The target is a DUF6086 family protein from Streptomyces.

Target sequence: MSCFFRLEGEDVWNPSNFVARLFIEEARTLARLLEVESGIGDIVDDECELSTKEFLNFTIALAERHWNTNNPTLKDLLAAVTGINCVLLDRVGQDFSGLDSECRDFWRHRMHAISRGMPQG

Starting minibinder: NEEEEELKMFEDMEMAFQEKLAELMIELASGPDDPDDEKFMKKLAEFYSEMLKLMKKFLKKFFKN

Predicted complex (target, then binder):
């Protein structure tokens, strides 16, 4: 009754199937609104592959939109998905060198709290 | 049991999406300063509204069986 998100051959997150489907739909919607590819594949046999290049680019776009908006409601909504994505990428050693250093430091500090609710399986 | 845990997760996520939609509707009613942010938030509100409709349909099927 759970889904394994996989990145670079590693299981990076093992939520329930319901949480996984909602995350996928929310993330894909944000990617579409940001006009980037999400890197999120279909669920096949309770697994969801993430394409590292596209998923990293999507996460950078999220982090940049979050960093640059002054609207607090939009910031909060972007932060939820951005934080999850950062945790998944961090679990495979991505360093977020594509972000400005201040933005990158912001997410590095927040990932620890977010990861506590994200079992790897 | 697993069905009860999934139902609780579903109810928690439904509540979270209702809160997200409510926050968006309050912000949109106040008139966001940036028109690009306003457009983005309107599309997000449409997404959350449609997801909440789907969640209600899922609950009906779940309790039906």
């Amino acid at each position: 009754m759970s889904c394994f998100f996989r990145l670079e051959g590693e299981d990076v997150w093992n939520p329930s199937n319901f949480v996984a489907r909602l995350f996928i739909e929310e993330a894909r919607t944000l990617a579409r609104l940001l006009e980037v590819e999400s890197g999120i594949g279909d669920i096949v046999d309770d697994e969801c592959e993430l394409s590292t290049k596209e998923f990293l680019n999507f996460t950078i776009a999220l982090a940049e939109r979050h960093w640059n908006t002054n609207n607090p409601t939009l910031k909060d909504l972007l932060a939820a998905v951005t934080g999850i994505n950062c945790v998944l990428l961090d679990r495979v050693g991505q360093d977020f060198s594509g972000l400005d250093s201040e933005c990158r430091d912001f997410w590095r500090h927040r990932m620890h709290a977010i990861s506590r609710g994200m079992p790897q399986g | 049991n697993e069905e009860e845990e999934e139902l609780k997760m579903f109810e928690d996520m439904e509540m979270a999406f209702q809160e997200k939609l409510a926050e968006l509707m309050i912000e949109l009613a106040s008139g966001p300063d940036d028109p690009d942010d306003e457009k983005f938030m309107k599309k997000l509100a449409e997404f959350y509204s449609e997801m909440l409709k789907l969640m209600k349909k899922f609950l009906k099927k779940f309790f039906k069986n």

Every structure here, and every gain, loss or tie, is a computational estimate rather than a measurement.

The first step makes three edits in the binder's second helix: Phe40→Ile, Lys43→Glu and Leu44→Phe. Phe40 rests against the target's Leu30, Leu33, Leu34, Arg65, Leu74 and Leu78, Lys43 against Leu33, and Leu44 against Leu30 and Leu77. The variant ranks far lower than the starting design, which remains the parent. No reliable complex emerges, so there are no new contacts to read. Reshaping two side chains on one leucine-rich patch may spoil the fit.

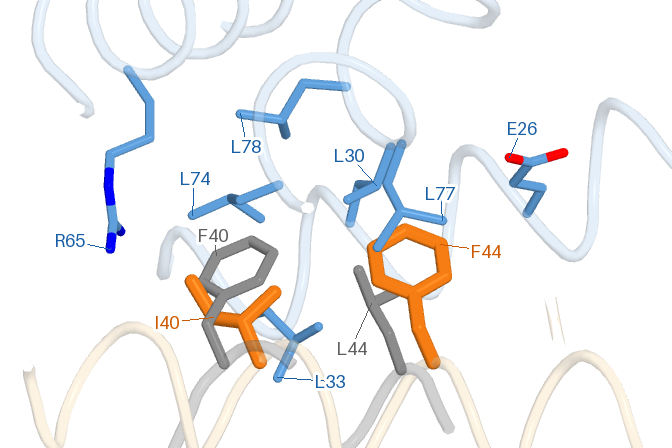
Phe40→Ile and Leu44→Phe near target Leu30, Leu33 and Leu77, with old side chains gray, new ones orange and target residues blue. Only one of the repeated predictions is pictured each time, with dashes for its possible hydrogen bonds; the discussion ignores those that don't recur across predictions.

Step 2 revisits two of those positions with Phe40→Met, on the leucine patch, and Lys43→His, beside target Leu33. This design is predicted to bind much more tightly and becomes the parent. Met40 touches Leu33, Leu34 and Leu74, while His43 keeps the Leu33 contact. Flexible methionine may settle among the leucines more easily than a rigid ring, despite reaching fewer of them, though His43 could share the credit.

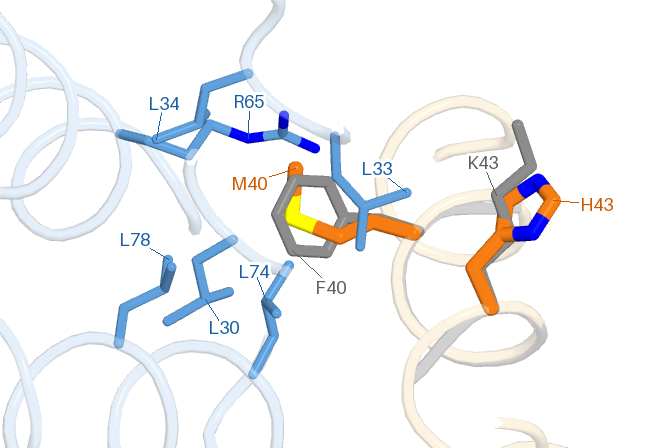
Phe40→Met and Lys43→His with target Leu33, Leu34 and Leu74.

Step 3 edits the first helix: Glu6→Lys, Phe17→Asn, Leu24→Thr and Glu27→Arg. Glu6 grazes target Met1, Phe17 lies on Leu22, Leu24 meets Thr73 and Leu77, and Glu27 touches Thr73 and hydrogen-bonds to Asn71. The predicted effect is strongly negative, and the parent stays. Lys6 has no lasting partner, Asn17 hardly reaches Leu22, Thr24 keeps only Leu77, and Arg27 touches the same residues without the hydrogen bond. Thinner hydrophobic packing at 17 and 24 plausibly contributes.

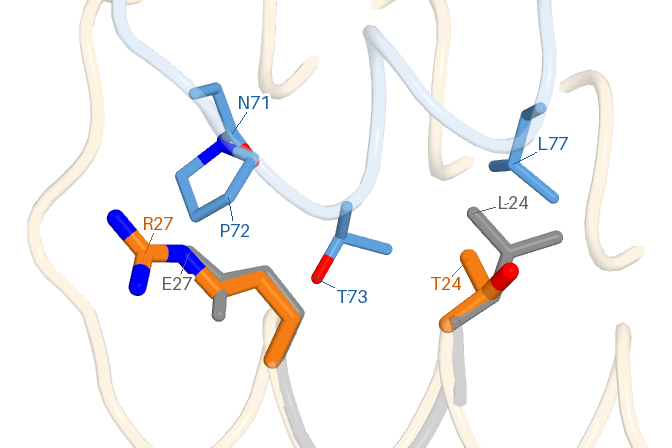
Glu27→Arg and Leu24→Thr beside target Asn71, Thr73 and Leu77.

In step 4, Glu6→Lys, at the faint contact with target Met1, is paired with Met13→Phe, where the methionine sits on Phe18 and Leu22. The pair ranks lower and is dropped. Lys6 again finds no steady partner. Phe13 adds target Val19 to its contacts, while the binder's Met9 shifts from Val19 to Phe18. The ring may crowd its neighbor, but the charge reversal could also be responsible.

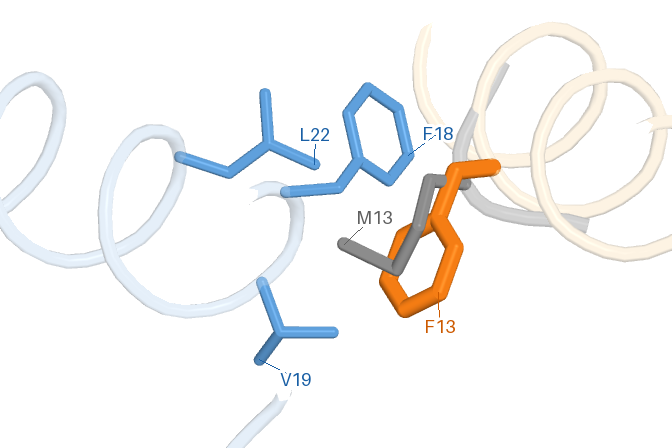
Met13→Phe next to target Phe18, Val19 and Leu22.

Step 5 tries Asp37→Glu and Met41→Phe in the second helix. Asp37 forms a salt bridge with target Arg65, hydrogen-bonds to Thr69 and touches Leu74, and Met41 contacts Asn71, Thr73 and Leu74. Predicted binding is much weaker, so the parent is kept. The variant cannot be placed with confidence. Glutamate preserves the charge but carries it farther out, which could misalign both polar interactions, and Phe41 may be too bulky.

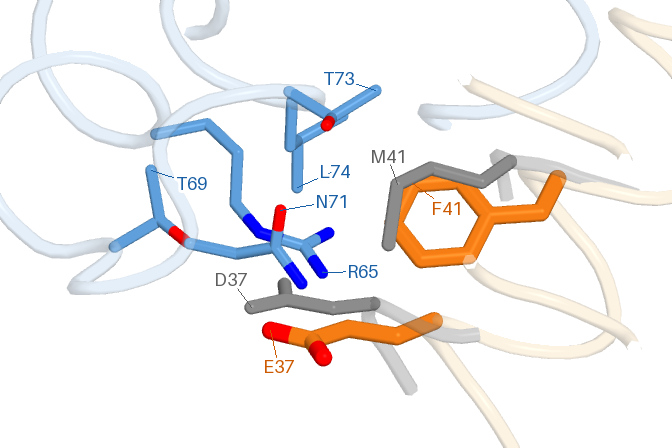
Asp37→Glu and Met41→Phe near target Arg65, Thr69, Asn71 and Leu74.

Step 6 combines Phe10→Tyr, Leu24→Tyr, Asp37→Phe and Met40→Arg. On the target, Phe10 touches Phe18, Leu24 covers Thr73 and Leu77, Asp37 holds Arg65 and Thr69, and Met40 lies in the leucine patch. The result ranks far below the parent and is discarded. Its binding arrangement is uncertain, but the chemistry suggests a mismatch: target Arg65 loses its acidic partner, and a positive charge arrives nearby among leucines.

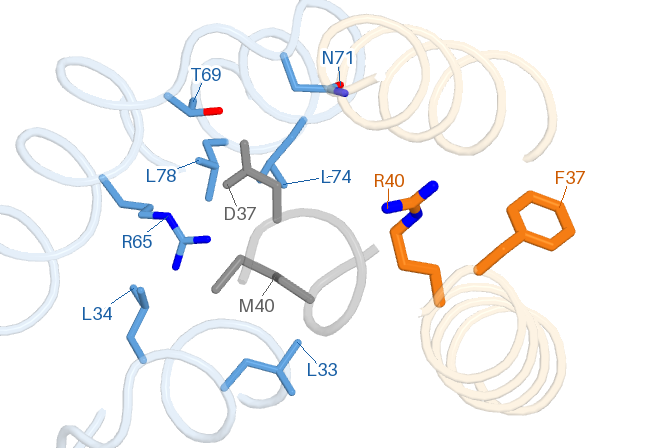
Asp37→Phe and Met40→Arg, overlaid on the parent's pose, with target Leu33, Arg65, Thr69 and Leu74.

Step 7 brings Pro32→Ser in the binder's loop, with Leu44→Met and Phe47→Tyr in the second helix. Pro32 only brushes target Asn71, Leu44 now contacts Leu30 and Leu33, and Phe47 lies along Glu25, Glu26 and Thr29. These modest substitutions have a large negative predicted effect, and none is kept. With no dependable structure, the cause is open. A looser loop, a changed shape at 44 or a poorly accommodated hydroxyl could each matter.

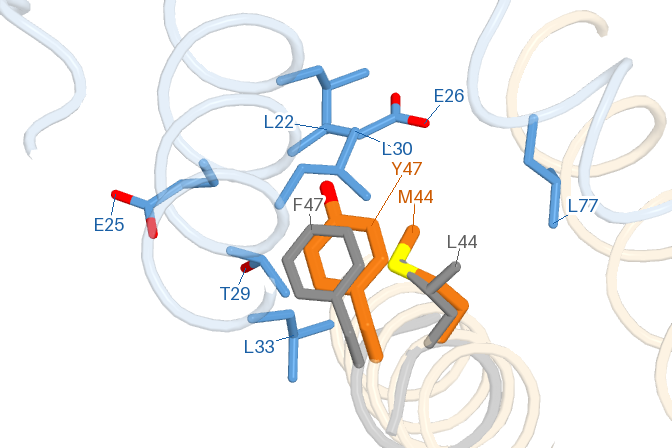
Leu44→Met and Phe47→Tyr near target Glu25, Glu26, Thr29, Leu30 and Leu33.

The edits of step 8 are Met9→Tyr, Met13→Trp, Met41→Gln and Phe47→Leu. Met9 touches target Ser16 and Val19, Met13 touches Phe18 and Leu22, Met41 meets Asn71, Thr73 and Leu74, and Phe47 spans Glu25, Glu26 and Thr29. This variant is predicted to bind far more weakly, leaving the parent in place. No convincing complex forms. Two large rings may overfill the space near target Phe18, while glutamine offers Leu74 a more polar neighbor.

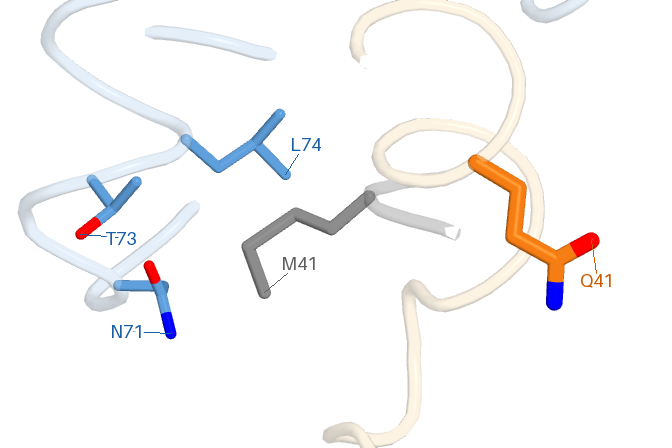
Met41→Gln, overlaid on the parent's pose, beside target Asn71, Thr73 and Leu74.

Step 9 changes the first helix with Met9→Glu, Phe10→Val, Phe17→Tyr and Glu27→Thr. The outgoing residues contact, in order, target Ser16 and Val19, Phe18, Leu22, and Asn71 and Thr73. The design ranks higher, and all four edits pass into the new parent. Glu9 hydrogen-bonds to Ser16 and touches Phe18 and Val19, and Val10 still reaches Phe18. Tyr17 keeps Leu22 while adding a hydrogen bond to Glu26, and Thr27 bonds to Thr73 instead of Asn71. Adding polar partners while retaining hydrophobic contact probably helps, although no edit is isolated.

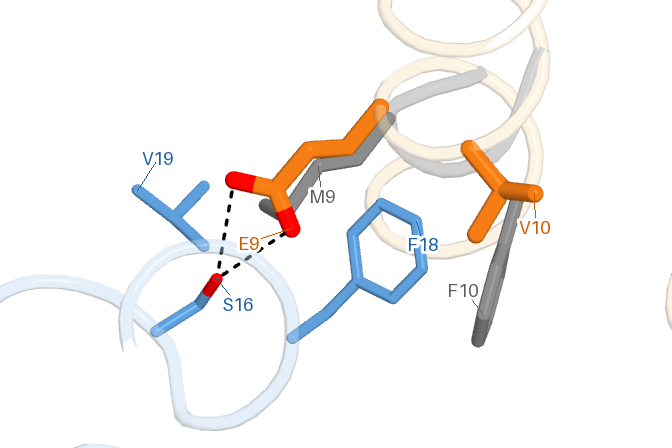
Met9→Glu and Phe10→Val with target Ser16, Phe18 and Val19.

Step 10 introduces Glu9→Gln, Leu24→Phe, Met40→Phe and Tyr48→Trp. Glu9 bonds to target Ser16, Leu24 contacts Thr73 and Leu77, Met40 sits on Leu33, Leu34 and Leu74, and Tyr48 touches Leu77 and hydrogen-bonds to Glu26. The variant ranks much lower, so the parent stands. Its position on the target is unresolved. Restoring Phe40 may undo part of the gain from step 2, and tryptophan lacks the hydroxyl that suits Glu26.

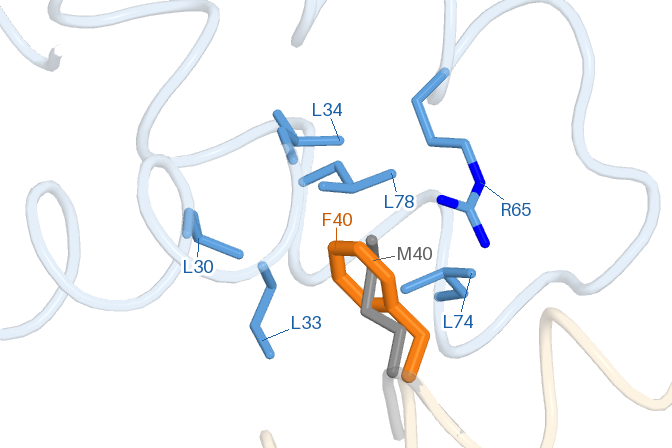
Met40→Phe among target Leu30, Leu33, Leu34, Leu74 and Leu78.

Next, step 11 makes Tyr17→Phe, Asp36→Met and Leu44→Thr. Tyr17 contacts target Leu22 and bonds to Glu26, Asp36 skims Arg65, and Leu44 rests on Leu30 and Leu33. The predicted effect is sharply negative, and the edits are dropped. No trustworthy pose results. Phenylalanine at 17 was compatible with earlier parents, so suspicion falls more on the small, polar Thr44 or the loss of an acid near target Arg65.

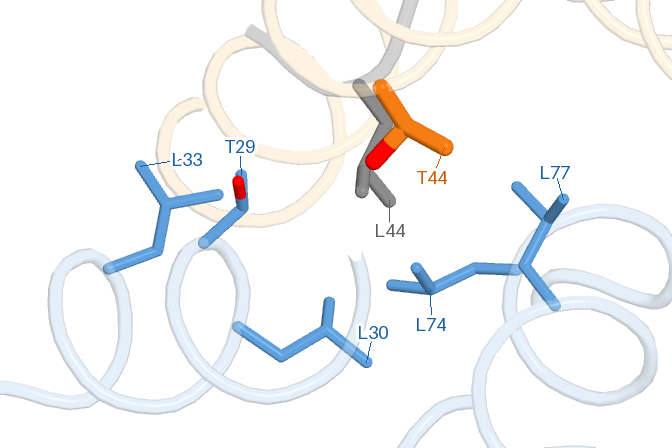
Leu44→Thr near target Leu30, Leu33 and Leu77.

Step 12 consists of Met13→Ala, Glu23→Ala and Phe58→Met. Met13 lies on target Phe18 and Leu22, Glu23 just reaches Thr73, and Phe58 has no consistent contact. Predicted binding is tighter, and this design takes over as the parent. Ala13 keeps only Phe18, Ala23 remains marginal, and Met58 now touches Phe18. A small residue at 13 may let the helices close around that target ring, and alanine favors helix formation, but the contributions cannot be separated.

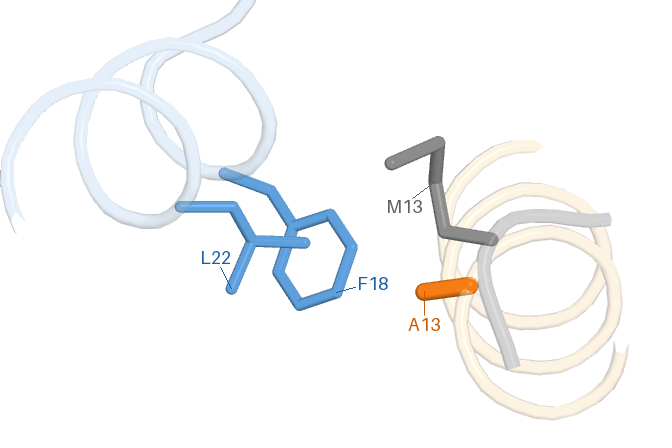
Met13→Ala beside target Phe18 and Leu22.

Step 13 tests Met41→Leu and Met55→Leu in the second helix, where Met41 contacts target Asn71 and Leu74, and Met55 contacts Phe18. The variant ranks about level with the parent, which is retained. Leu41 keeps Leu74 but loses Asn71, and Leu55 stays on Phe18. Either aliphatic side chain seems adequate at these positions.

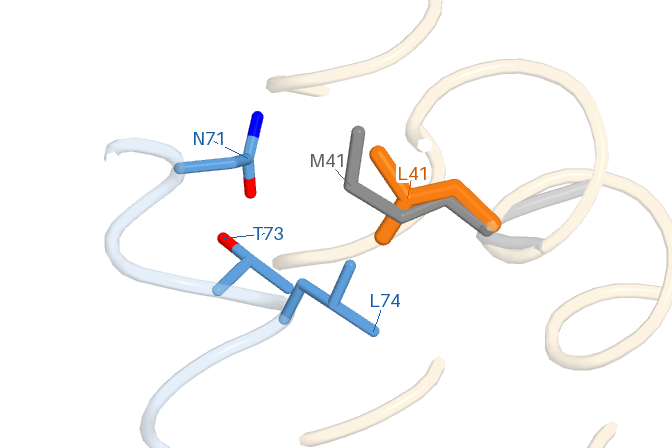
Met41→Leu with target Asn71, Thr73 and Leu74.

Step 14 applies Ala13→Gly, Asp37→Gly and Leu44→Tyr. Ala13 touches target Phe18, Asp37 engages Arg65, Thr69 and Leu74, and Leu44 meets Leu30 and Leu33. The design is expected to bind much more weakly and is set aside. It yields no credible complex. Glycines tend to destabilize helices, Gly37 cannot make the salt bridge, and tyrosine may fit poorly among the target's leucines.

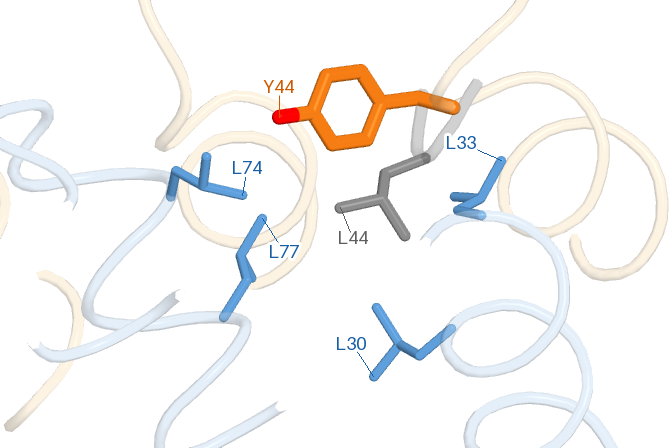
Leu44→Tyr, overlaid on the parent's pose, near target Leu30, Leu33 and Leu77.

Step 15 makes Lys20→Tyr, His43→Trp, Tyr48→His and Met58→Trp. Lys20 forms a salt bridge with target Glu26, Tyr48 hydrogen-bonds to the same residue, and both touch Leu77. His43 lies on Leu33 and Met58 on Phe18. The variant ranks far lower, and the parent is unchanged. The modelled placement is unreliable, but replacing two partners of Glu26 together is a likely cost, and the tryptophans may add crowding.

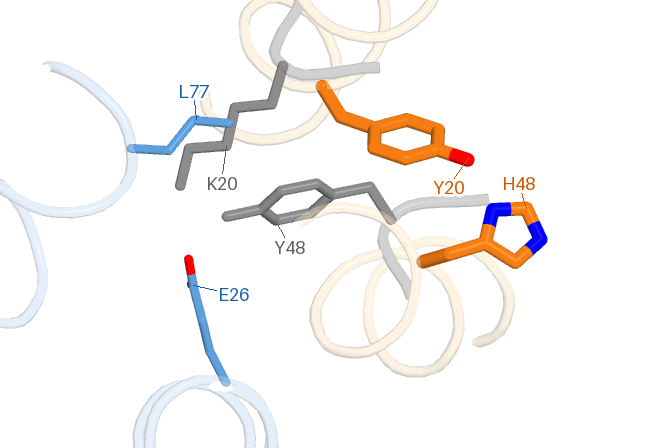
Tyr48→His and Lys20→Tyr, overlaid on the parent's pose, beside target Glu26 and Leu77.

Step 16 tries Asn1→Ser, Leu24→Ile and Met41→Leu. Asn1 has no stable partner, Leu24 contacts target Thr73 and Leu77, and Met41 contacts Asn71 and Leu74. The predicted effect is roughly neutral, so the parent stays. Ser1 remains uninvolved, Ile24 keeps only Leu77, and Leu41 keeps only Leu74. Hydrophobic contact with those target leucines appears to matter more than brushing their polar neighbors.

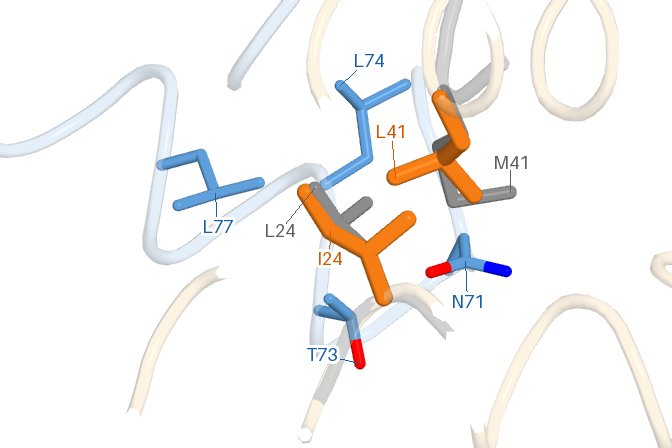
Met41→Leu and Leu24→Ile near target Asn71, Thr73, Leu74 and Leu77.

The best design overall comes from step 12. It carries Met9→Glu, Phe10→Val, Met13→Ala, Phe17→Tyr, Glu23→Ala, Glu27→Thr, Phe40→Met, Lys43→His and Phe58→Met, and ranks far higher than the start. Its interface is confidently modelled, though the hydrogen bonds from Tyr17 and Thr27 seen in step 9 are absent from it.

Final sequence: NEEEEELKEVEDAEMAYQEKLAALMITLASGPDDPDDEKMMKHLAEFYSEMLKLMKKMLKKFFKN

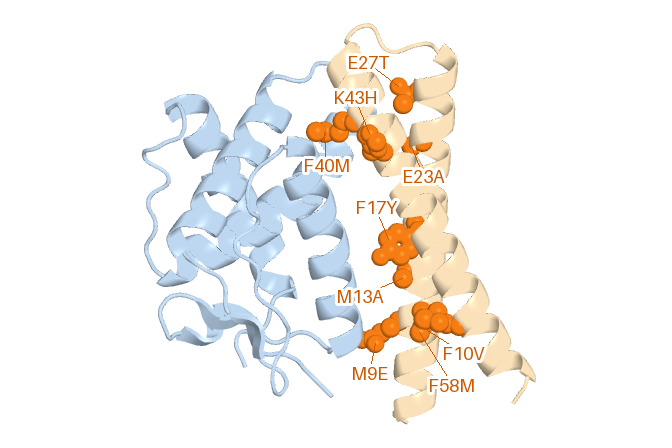
The final complex, with the target pale blue, the binder pale orange and side chains that differ from the start as orange spheres.

For this target, the predictions favor moderately sized hydrophobic side chains on the leucine-rich surface. That means binder Met40 and Leu44 against Leu30, Leu33 and Leu34, with His43 alongside, methionine or leucine at 41 for Leu74, and leucine or isoleucine at 24 for Leu77. Around target Phe18 they favor small residues, Val10 and Ala13, together with Met58 and methionine or leucine at 55. The binder's rings sit at Tyr17, on Leu22, and Phe47, along Glu25, Glu26 and Thr29.

The favored polar pairings are binder Asp37 with target Arg65 and Thr69, Lys20 and Tyr48 with Glu26, and Glu9 with Ser16. The predictions argue against replacing Asp37, Leu44, Phe47 or Tyr48, placing rings at 13, 24 or 41, putting a charge at 40, and introducing glycine into the helices. Because every step changes several residues, these are patterns across combinations, and the effect of any single edit remains an inference.